The target was a bacterial protein of the uracil DNA glycosylase superfamily, possibly a single domain of it: MAMERREENLFREWKRKYGEQFIADGVVNEAAFDASPLPRLVFVLKEVDDCAPGFDLRSFIEAGSPKNGGHTFAPMARWVSAVRGREINFAPEEERKRVLLPVAVMNLKKTTGGAITRYGALHAAVMADREFLKEQIRLYLDKPTCFACCGNQVFDLFCDVMGGLPVENCSGTDYCRLDGRCLAFRFYHPNAKIGGLASCFKAAVEKLNRLQA

The starting binder was a 124-residue nanobody (VHH): EVQLVESGGRLVRTGGSLRLSCAASGFTFSRYDMGWFRQAPGKEREVVAAILKIHNFTWHADFVKGRFTISRDNAKNTVYLQMNSLKPEDTAVYYCAAEGGGGFDDPDDEIDYWGQGTQVTVSS

Computed backbone of the complex, before any changes:
Amino acid sequence: MAMERREENLFREWKRKYGEQFIADGVVNEAAFDASPLPRLVFVLKEVDDCAPGFDLRSFIEAGSPKNGGHTFAPMARWVSAVRGREINFAPEEERKRVLLPVAVMNLKKTTGGAITRYGALHAAVMADREFLKEQIRLYLDKPTCFACCGNQVFDLFCDVMGGLPVENCSGTDYCRLDGRCLAFRFYHPNAKIGGLASCFKAAVEKLNRLQA
Amino acid sequence: EVQLVESGGRLVRTGGSLRLSCAASGFTFSRYDMGWFRQAPGKEREVVAAILKIHNFTWHADFVKGRFTISRDNAKNTVYLQMNSLKPEDTAVYYCAAEGGGGFDDPDDEIDYWGQGTQVTVSS
Repeated sequence: MAMERREENLFREWKRKYGEQFIADGVVNEAAFDASPLPRLVFVLKEVDDCAPGFDLRSFIEAGSPKNGGHTFAPMARWVSAVRGREINFAPEEERKRVLLPVAVMNLKKTTGGAITRYGALHAAVMADREFLKEQIRLYLDKPTCFACCGNQVFDLFCDVMGGLPVENCSGTDYCRLDGRCLAFRFYHPNAKIGGLASCFKAAVEKLNRLQA
Repeated sequence: EVQLVESGGRLVRTGGSLRLSCAASGFTFSRYDMGWFRQAPGKEREVVAAILKIHNFTWHADFVKGRFTISRDNAKNTVYLQMNSLKPEDTAVYYCAAEGGGGFDDPDDEIDYWGQGTQVTVSS
């Protein structure tokens, strides 16, 4: 599958706005994403910190998210493993690589920001790219998919991007429906210091998946 | 109007036990993560335990693991902290907290609601 990335045409246009500051993201590996057990998992994050021009998050994750990537992608790999039937306590680079191959990871802000921005300024920046973000999200709706919005601000922004979708609640998990087979839900950030969230993630995905049956 | 009202704090001997309660009102209790924090004189406020809205998952800080147990009763809108094997270093004001979103240690979120605190003093 090293051939064609579904985001390529979209990102060509989006890059016209940001040039070398644009950070590509999305489906880690196309063949693995297409063959993923259902529901597919798309992780939604805020932004990438401290990266070189031309950084591609998909390639970074596919390579095992080396160096400081473990702070985010080791917990994320443990969450994915739990959903797929195997809880793991340790996710070194080779394990993260294997486990995250069938997922997608997208940031709402496609440029590195460095410092944490106040929500209002972040909201304005994200909404300036709203139509591009909607187009990207549509690329992932062809099969049953759960979008895990990692953090309060991320979930709220995601819902605003998609038109202010009604927020529903299932057993403590806030979610919104994207279509009859896809939904987005509020979850914690992978860097959260309250550990052991893999079982919570599994429970949330399993309960939400029953709503789509 | 949101209220979190702690109770149960008192003076106890080393090795003793206490149960703290936090009665909540003014919000949909089952949609919030609940937690206990503490602040000793001259120290920063620190998280002691949390019980999450998702899956009722519980988490305890390492310095209290095996000694303290958080629980919640959604029918009574109350969160508890059972404190066993108390030590002088557990002396602090204990605060109940509620968070509806991204977790107690998410730098992008502020804790939504705090109680006024209850004093626990553990004597030698």

Nothing was measured at the bench; all structures and effects on binding were predicted. Numbering is sequential along each chain, not by an antibody scheme. Every swap was in the binder, while K46 and all residues numbered above 150 belong to the target.

The site combined a largely nonpolar patch (F187, Y188, I194, L197, C200, A203) with polar and charged residues, including K46, N152, Q153, R186 and K207. At the start, binder D33 in CDR1 hydrogen-bonded to Y188. CDR2 laid L52, I54, H55, F57 and W59 across the patch, while CDR3 made polar contacts with K46, N152, Q153 and the K193 backbone.

## Candidate 1: H55→V

H55→V, in CDR2, came out ahead of the starting design in the prediction and became the parent. Histidine had rested against target C200; valine kept that contact and added A203 on the same helix. Binder F57 also traded G195 for L197. A compact, nonpolar side chain probably fitted this helix face better than an imidazole ring.

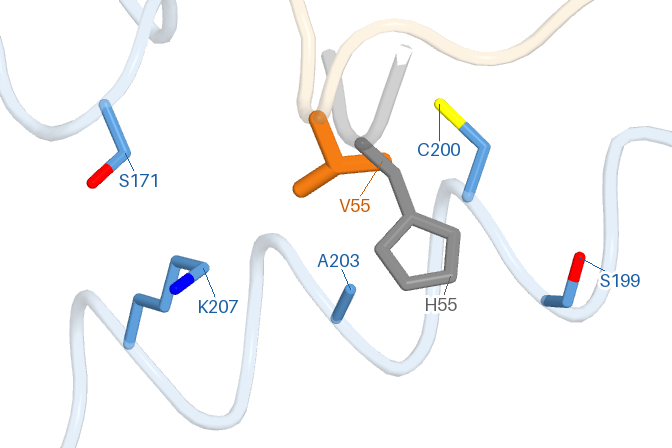
H55→V, with the old side chain gray, the new one orange, and target residues including C200, A203 and K207 blue. Dashes in these pictures mark polar contacts in a single prediction; the discussion ignores those that don't recur across predictions.

## Candidate 2: V55→P, G102→S, F104→Y

V55→P in CDR2, with G102→S and F104→Y in CDR3, was predicted to be strongly deleterious. In the parent, V55 met target C200 and A203, the G102 backbone bonded to N152, and F104 touched I194. The candidate could not be placed reliably. Adding proline and removing glycine both restrict a loop, but no single swap could be blamed.

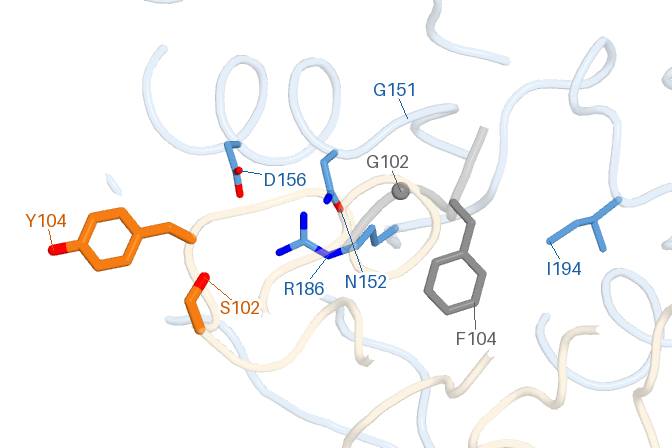
F104→Y and G102→S laid onto the parent's pose, with target N152, R186 and I194.

## Candidate 3: D33→N

D33→N, in CDR1, made the nanobody far less likely to bind, by the model. Aspartate had both hydrogen-bonded to and packed against target Y188, and with asparagine no dependable binding mode emerged. The two are almost the same size, which suggested that the charged carboxylate, a stronger hydrogen-bond acceptor than the amide, was what mattered.

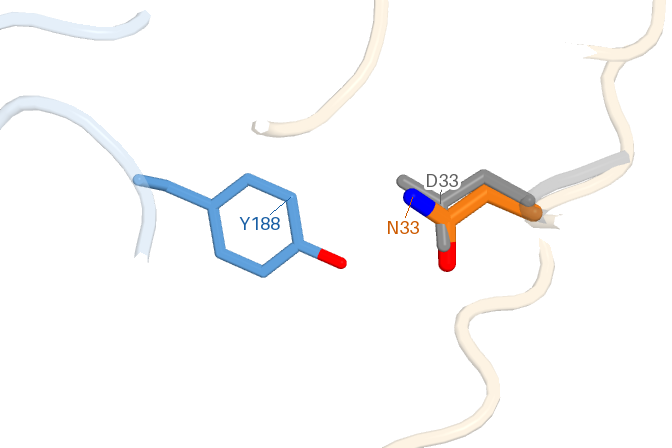
D33→N superimposed on the parent's pose, with target Y188.

## Candidate 4: D33→S, G103→N

For D33→S in CDR1 with G103→N in CDR3, the predicted effect was strongly negative. Serine removed the carboxylate that had bonded to target Y188, and asparagine added bulk where glycine had only grazed that residue. The placement was again uncertain. Losing D33 might have been enough, judging by candidate 3, but the swaps were not separated.

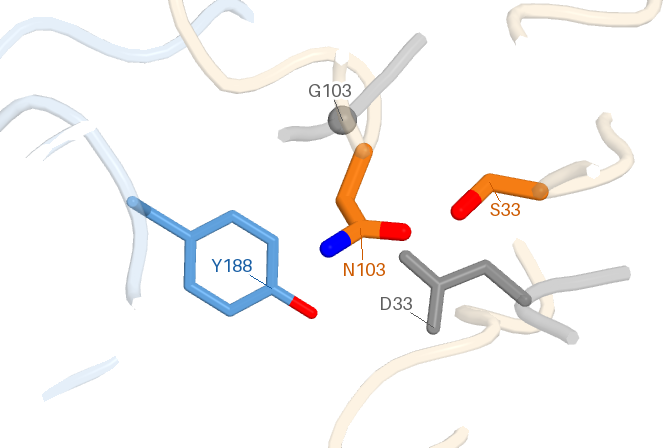
G103→N and D33→S, shown with target Y188.

## Candidate 5: V55→Y

V55→Y came out far behind the parent in the prediction. Valine had covered target C200 and A203, whereas tyrosine lay farther along the helix, on A203 and K207. The ring may have been too large for valine's spot, and reaching the lysine apparently did not compensate.

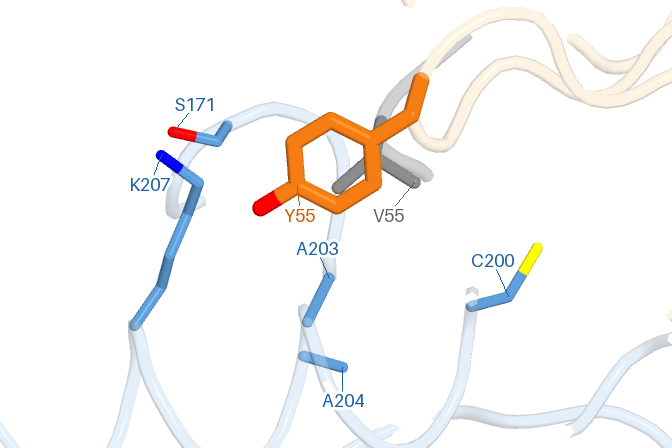
V55→Y beside target C200, A203, A204 and K207.

## Candidate 6: G100→R, G101→S, P107→K

The CDR3 swaps G100→R, G101→S and P107→K were together predicted to be beneficial, and all were carried forward. Both glycines had only skimmed the target. S101 now fitted against R186, F187 and Y188 and bonded to N152 through its backbone. R100 leaned on R186 despite their shared positive charge, while position 107 had no lasting contact before or after.

Elsewhere, binder framework residue V47 gained target K193, while V55, D105 and D109 lost their packing against C200, K193 and N152, respectively. The closer fit at 100 and 101 plausibly outweighed those losses.

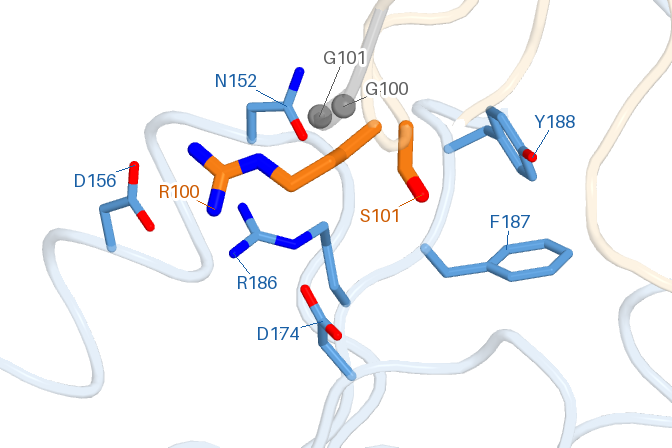
G101→S and G100→R among target N152, R186, F187 and Y188.

## Candidate 7: V55→D

V55→D was predicted to be neutral, so the parent kept valine. By now V55 only brushed target C200, A203 and K207. Aspartate formed a salt bridge with K207, but the cost of taking water away from two charges may have cancelled the gain.

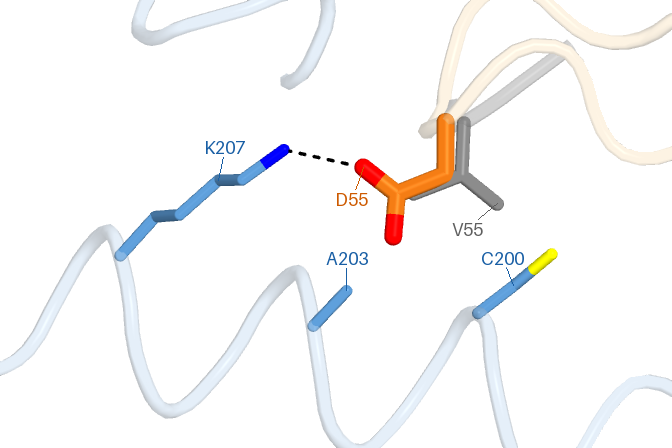
V55→D with target C200, A203 and K207.

## Candidate 8: F57→T

With F57→T in CDR2, the nanobody was about as likely to bind, by the model, and the parent stood. Threonine kept phenylalanine's contacts with target G196 and C200 but not L197, and binder V47 lost K193. The aromatic ring therefore seemed dispensable.

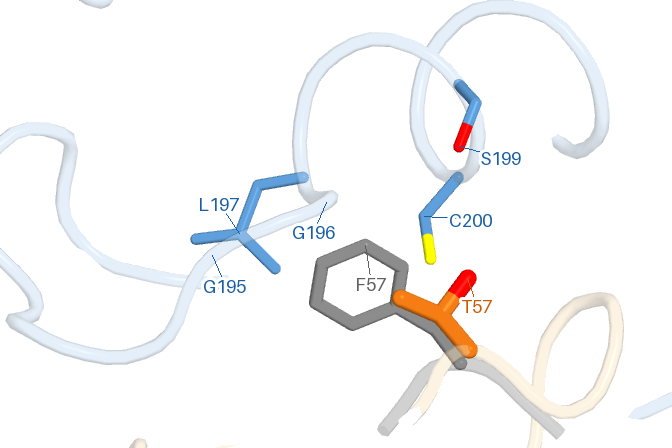
F57→T near target G196, L197 and C200.

## Candidate 9: R31→F, I54→N, G103→H

R31→F, I54→N and G103→H, one in each CDR, had a large negative predicted effect. F31 kept target N169 and added G172, and H103 hydrogen-bonded to the backbone of A192, a residue glycine had scarcely reached. N54, however, gave up isoleucine's hold on F187 and C200, and binder F57 and S101 lost some packing too. Putting a polar amide on a nonpolar patch was a likely cause, though it was not tested alone.

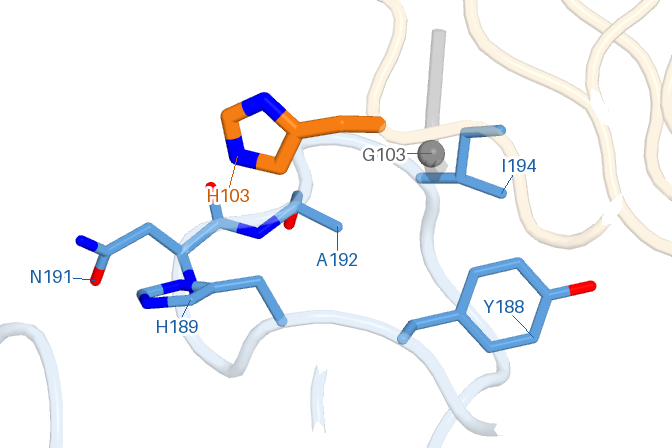
G103→H with target Y188, A192 and I194.

## Candidate 10: V55→W, D108→L

Pairing V55→W in CDR2 with D108→L in CDR3 put the candidate far behind in the prediction. Tryptophan settled on target A203, but binder I54 lost F187 and F57 lost L197. Leucine dropped aspartate's light contacts with K46 and Q153, and binder K107 ended up near the like-charged K46. Either crowding in CDR2 or a poorer charge balance could have been responsible.

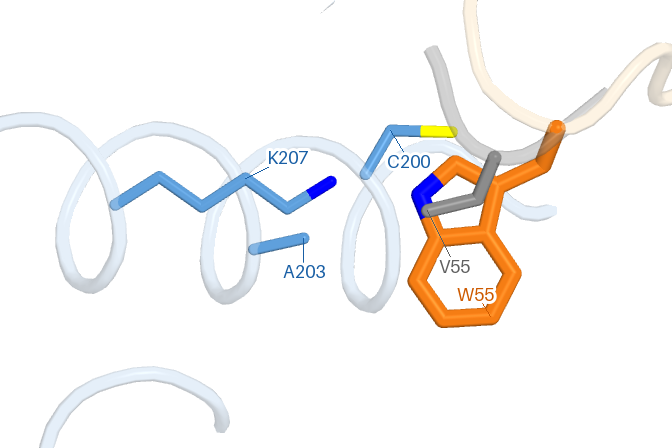
V55→W alongside target C200, A203 and K207.

## Candidate 11: S30→Q, E110→K

S30→Q in CDR1 and E110→K in CDR3 made binding more likely, by the model, and this candidate became the parent. Position 30 grazed target G172 with either side chain. Glutamate had lain against N152 and Q153, whereas lysine made no persistent contact. The contacts did not explain the gain.

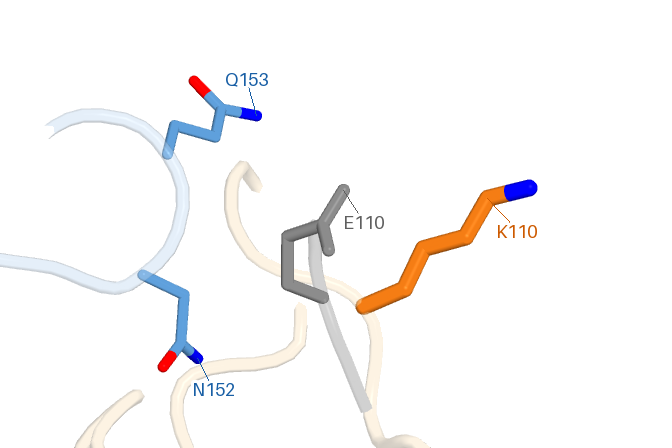
E110→K with target N152 and Q153.

## Candidate 12: I54→V, W59→Y

The CDR2 swaps I54→V and W59→Y were predicted to be strongly deleterious. Valine, one carbon smaller, retained target C200 but lost F187, while tyrosine met I194 as tryptophan had. Binder L52 gained I194 and K53 bonded to Y188, but V47 lost K193 and F57 lost L197. The missing F187 contact echoed candidate 9, although the smaller ring at 59 could also have contributed.

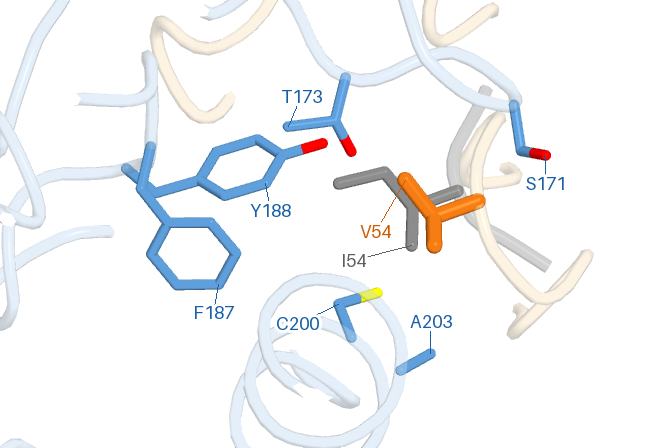
I54→V among target F187, Y188, C200 and A203.

## Candidate 13: I54→L

I54→L came out behind the parent in the prediction. Leucine touched target C200 but not F187, and binder F57 again lost L197. Since leucine and isoleucine are isomers of similar hydrophobicity, this single swap pointed to shape: isoleucine's branching seemed to let it span both target residues.

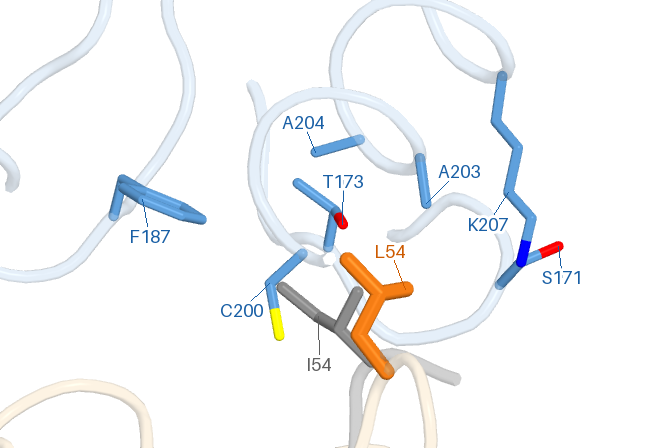
I54→L with target T173, F187, C200 and A203.

## Candidate 14: A50→Y, L52→H

For A50→Y with L52→H, both in CDR2, the predicted effect was sharply negative. A50 had lightly touched target I194, and L52 had rested on Y188. The model found no trustworthy arrangement for the candidate, so new contacts could not be read. Tyrosine may have overfilled alanine's space, or histidine may have been too polar a substitute for leucine.

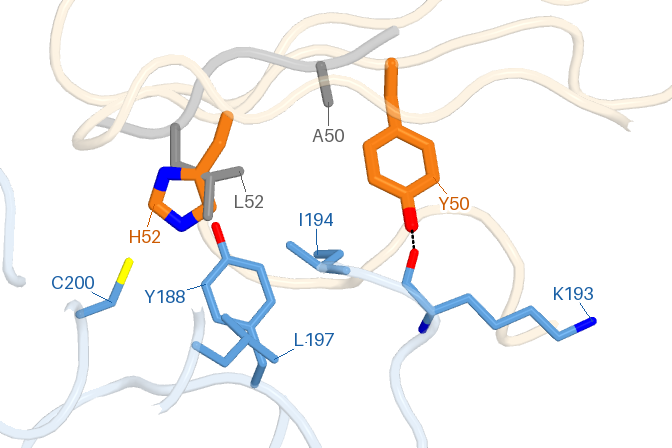
L52→H and A50→Y with target Y188, I194 and L197.

## Candidate 15: K53→T

K53→T, in CDR2, came out about level in the prediction and was not kept. Threonine lay against target G172, as lysine had, and added a hydrogen bond to its backbone. Binder L52 gained I194, but F104 lost it and S101 lost its bond to N152, so gains and losses may have balanced.

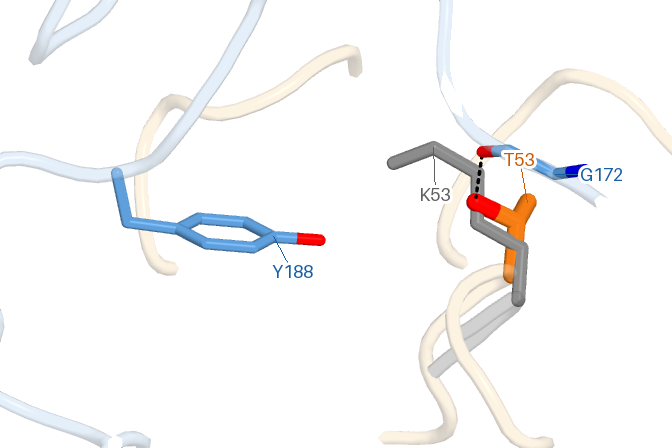
K53→T with target G172 and Y188.

## Candidate 16: V55→G

V55→G left the nanobody much less likely to bind, by the model. Valine's faint contacts with target C200, A203 and K207 disappeared. Binder F57 shifted from L197 to S199, and V47 and F104 lost their packing. Such a large effect from so light a contact suggested that a side chain here helped shape CDR2, which glycine may have loosened.

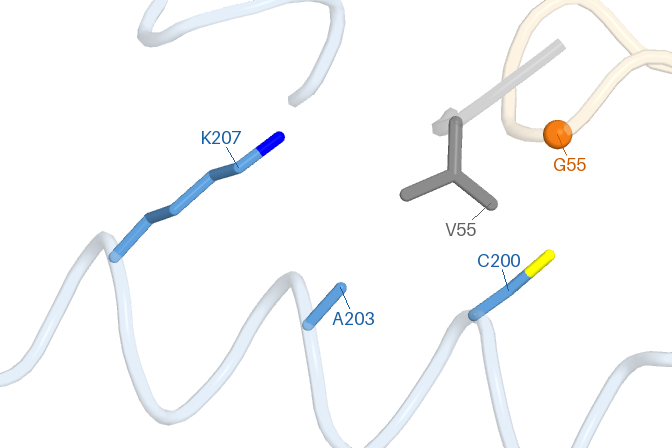
V55→G near target C200, A203 and K207.

## Candidate 17: G102→K, G103→T

G102→K and G103→T, neighbours in CDR3, were predicted to be highly deleterious. Where the glycines had made only glancing contact, lysine met target N152 and threonine met Y188 and A192. However, binder R100 and S101 both came off R186, and S101 lost its bond to N152. The glycines probably allowed a loop shape that seated the preceding residues.

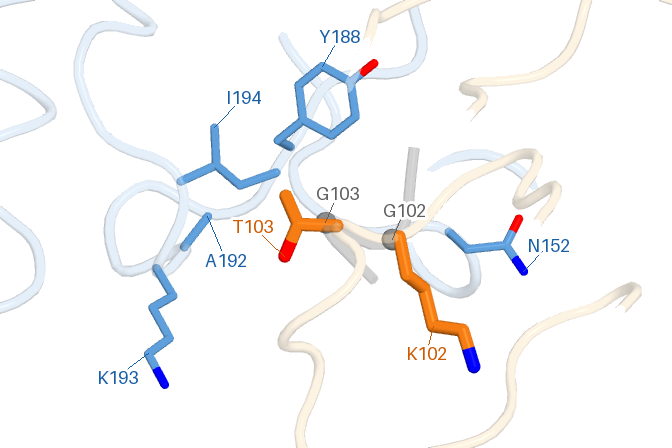
G103→T and G102→K with target N152, Y188 and A192.

## Candidate 18: R100→G, S101→G

R100→G and S101→G, which restored the starting glycines, had a negative predicted effect and were not kept. Packing against target R186, F187 and Y188 faded to light touches, and the backbone bond to N152 disappeared. Because K107 remained, the result supported a contribution from R100 and S101 as a pair, without separating the two.

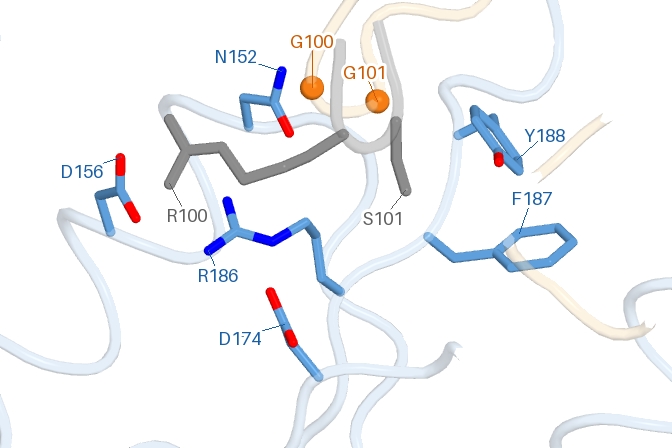
S101→G and R100→G among target N152, R186, F187 and Y188.

## The final design and what the target favored

Candidate 11 was the best overall and came out far ahead of the start in the prediction, with a confidently modelled interface. It carried S30→Q, H55→V, G100→R, G101→S, P107→K and E110→K.

Final sequence: EVQLVESGGRLVRTGGSLRLSCAASGFTFQRYDMGWFRQAPGKEREVVAAILKIVNFTWHADFVKGRFTISRDNAKNTVYLQMNSLKPEDTAVYYCAAERSGGFDDKDDKIDYWGQGTQVTVSS

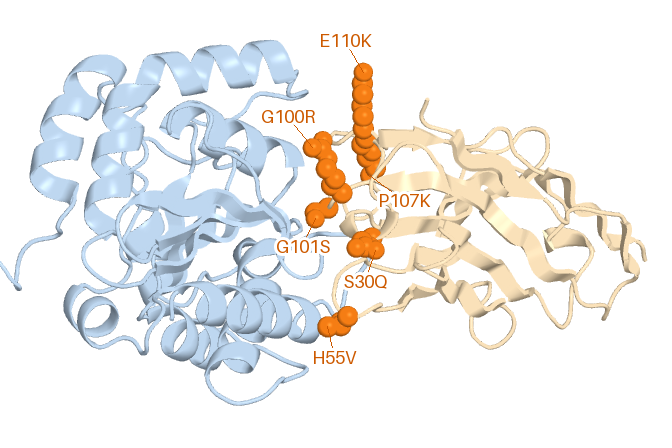
The final complex, with the target pale blue, the binder pale orange, and side chains that differ from the start as orange spheres.

The predictions favored a binder built around target F187, Y188 and C200. The clearest preferences were for aspartate at binder position 33, hydrogen-bonded to Y188, and isoleucine at 54, bridging F187 and C200. Even close relatives fared worse at both. L52 on Y188 and W59 and F104 on I194 supplied further nonpolar packing, though none was changed alone. Positions 53 and 57 each tolerated threonine.

At 55, the model preferred a compact side chain, valine or aspartate, over glycine or a bulky ring. In CDR3 it favored R100 and S101 together against target N152 and R186 through Y188, with glycine retained at 102 and 103.

The changes to avoid, by these predictions, were removing the charge at 33, reshaping 54, enlarging or deleting the side chain at 55, and adding bulk at 102 and 103 together. An extra hydrogen bond or salt bridge was not by itself enough to improve predicted binding.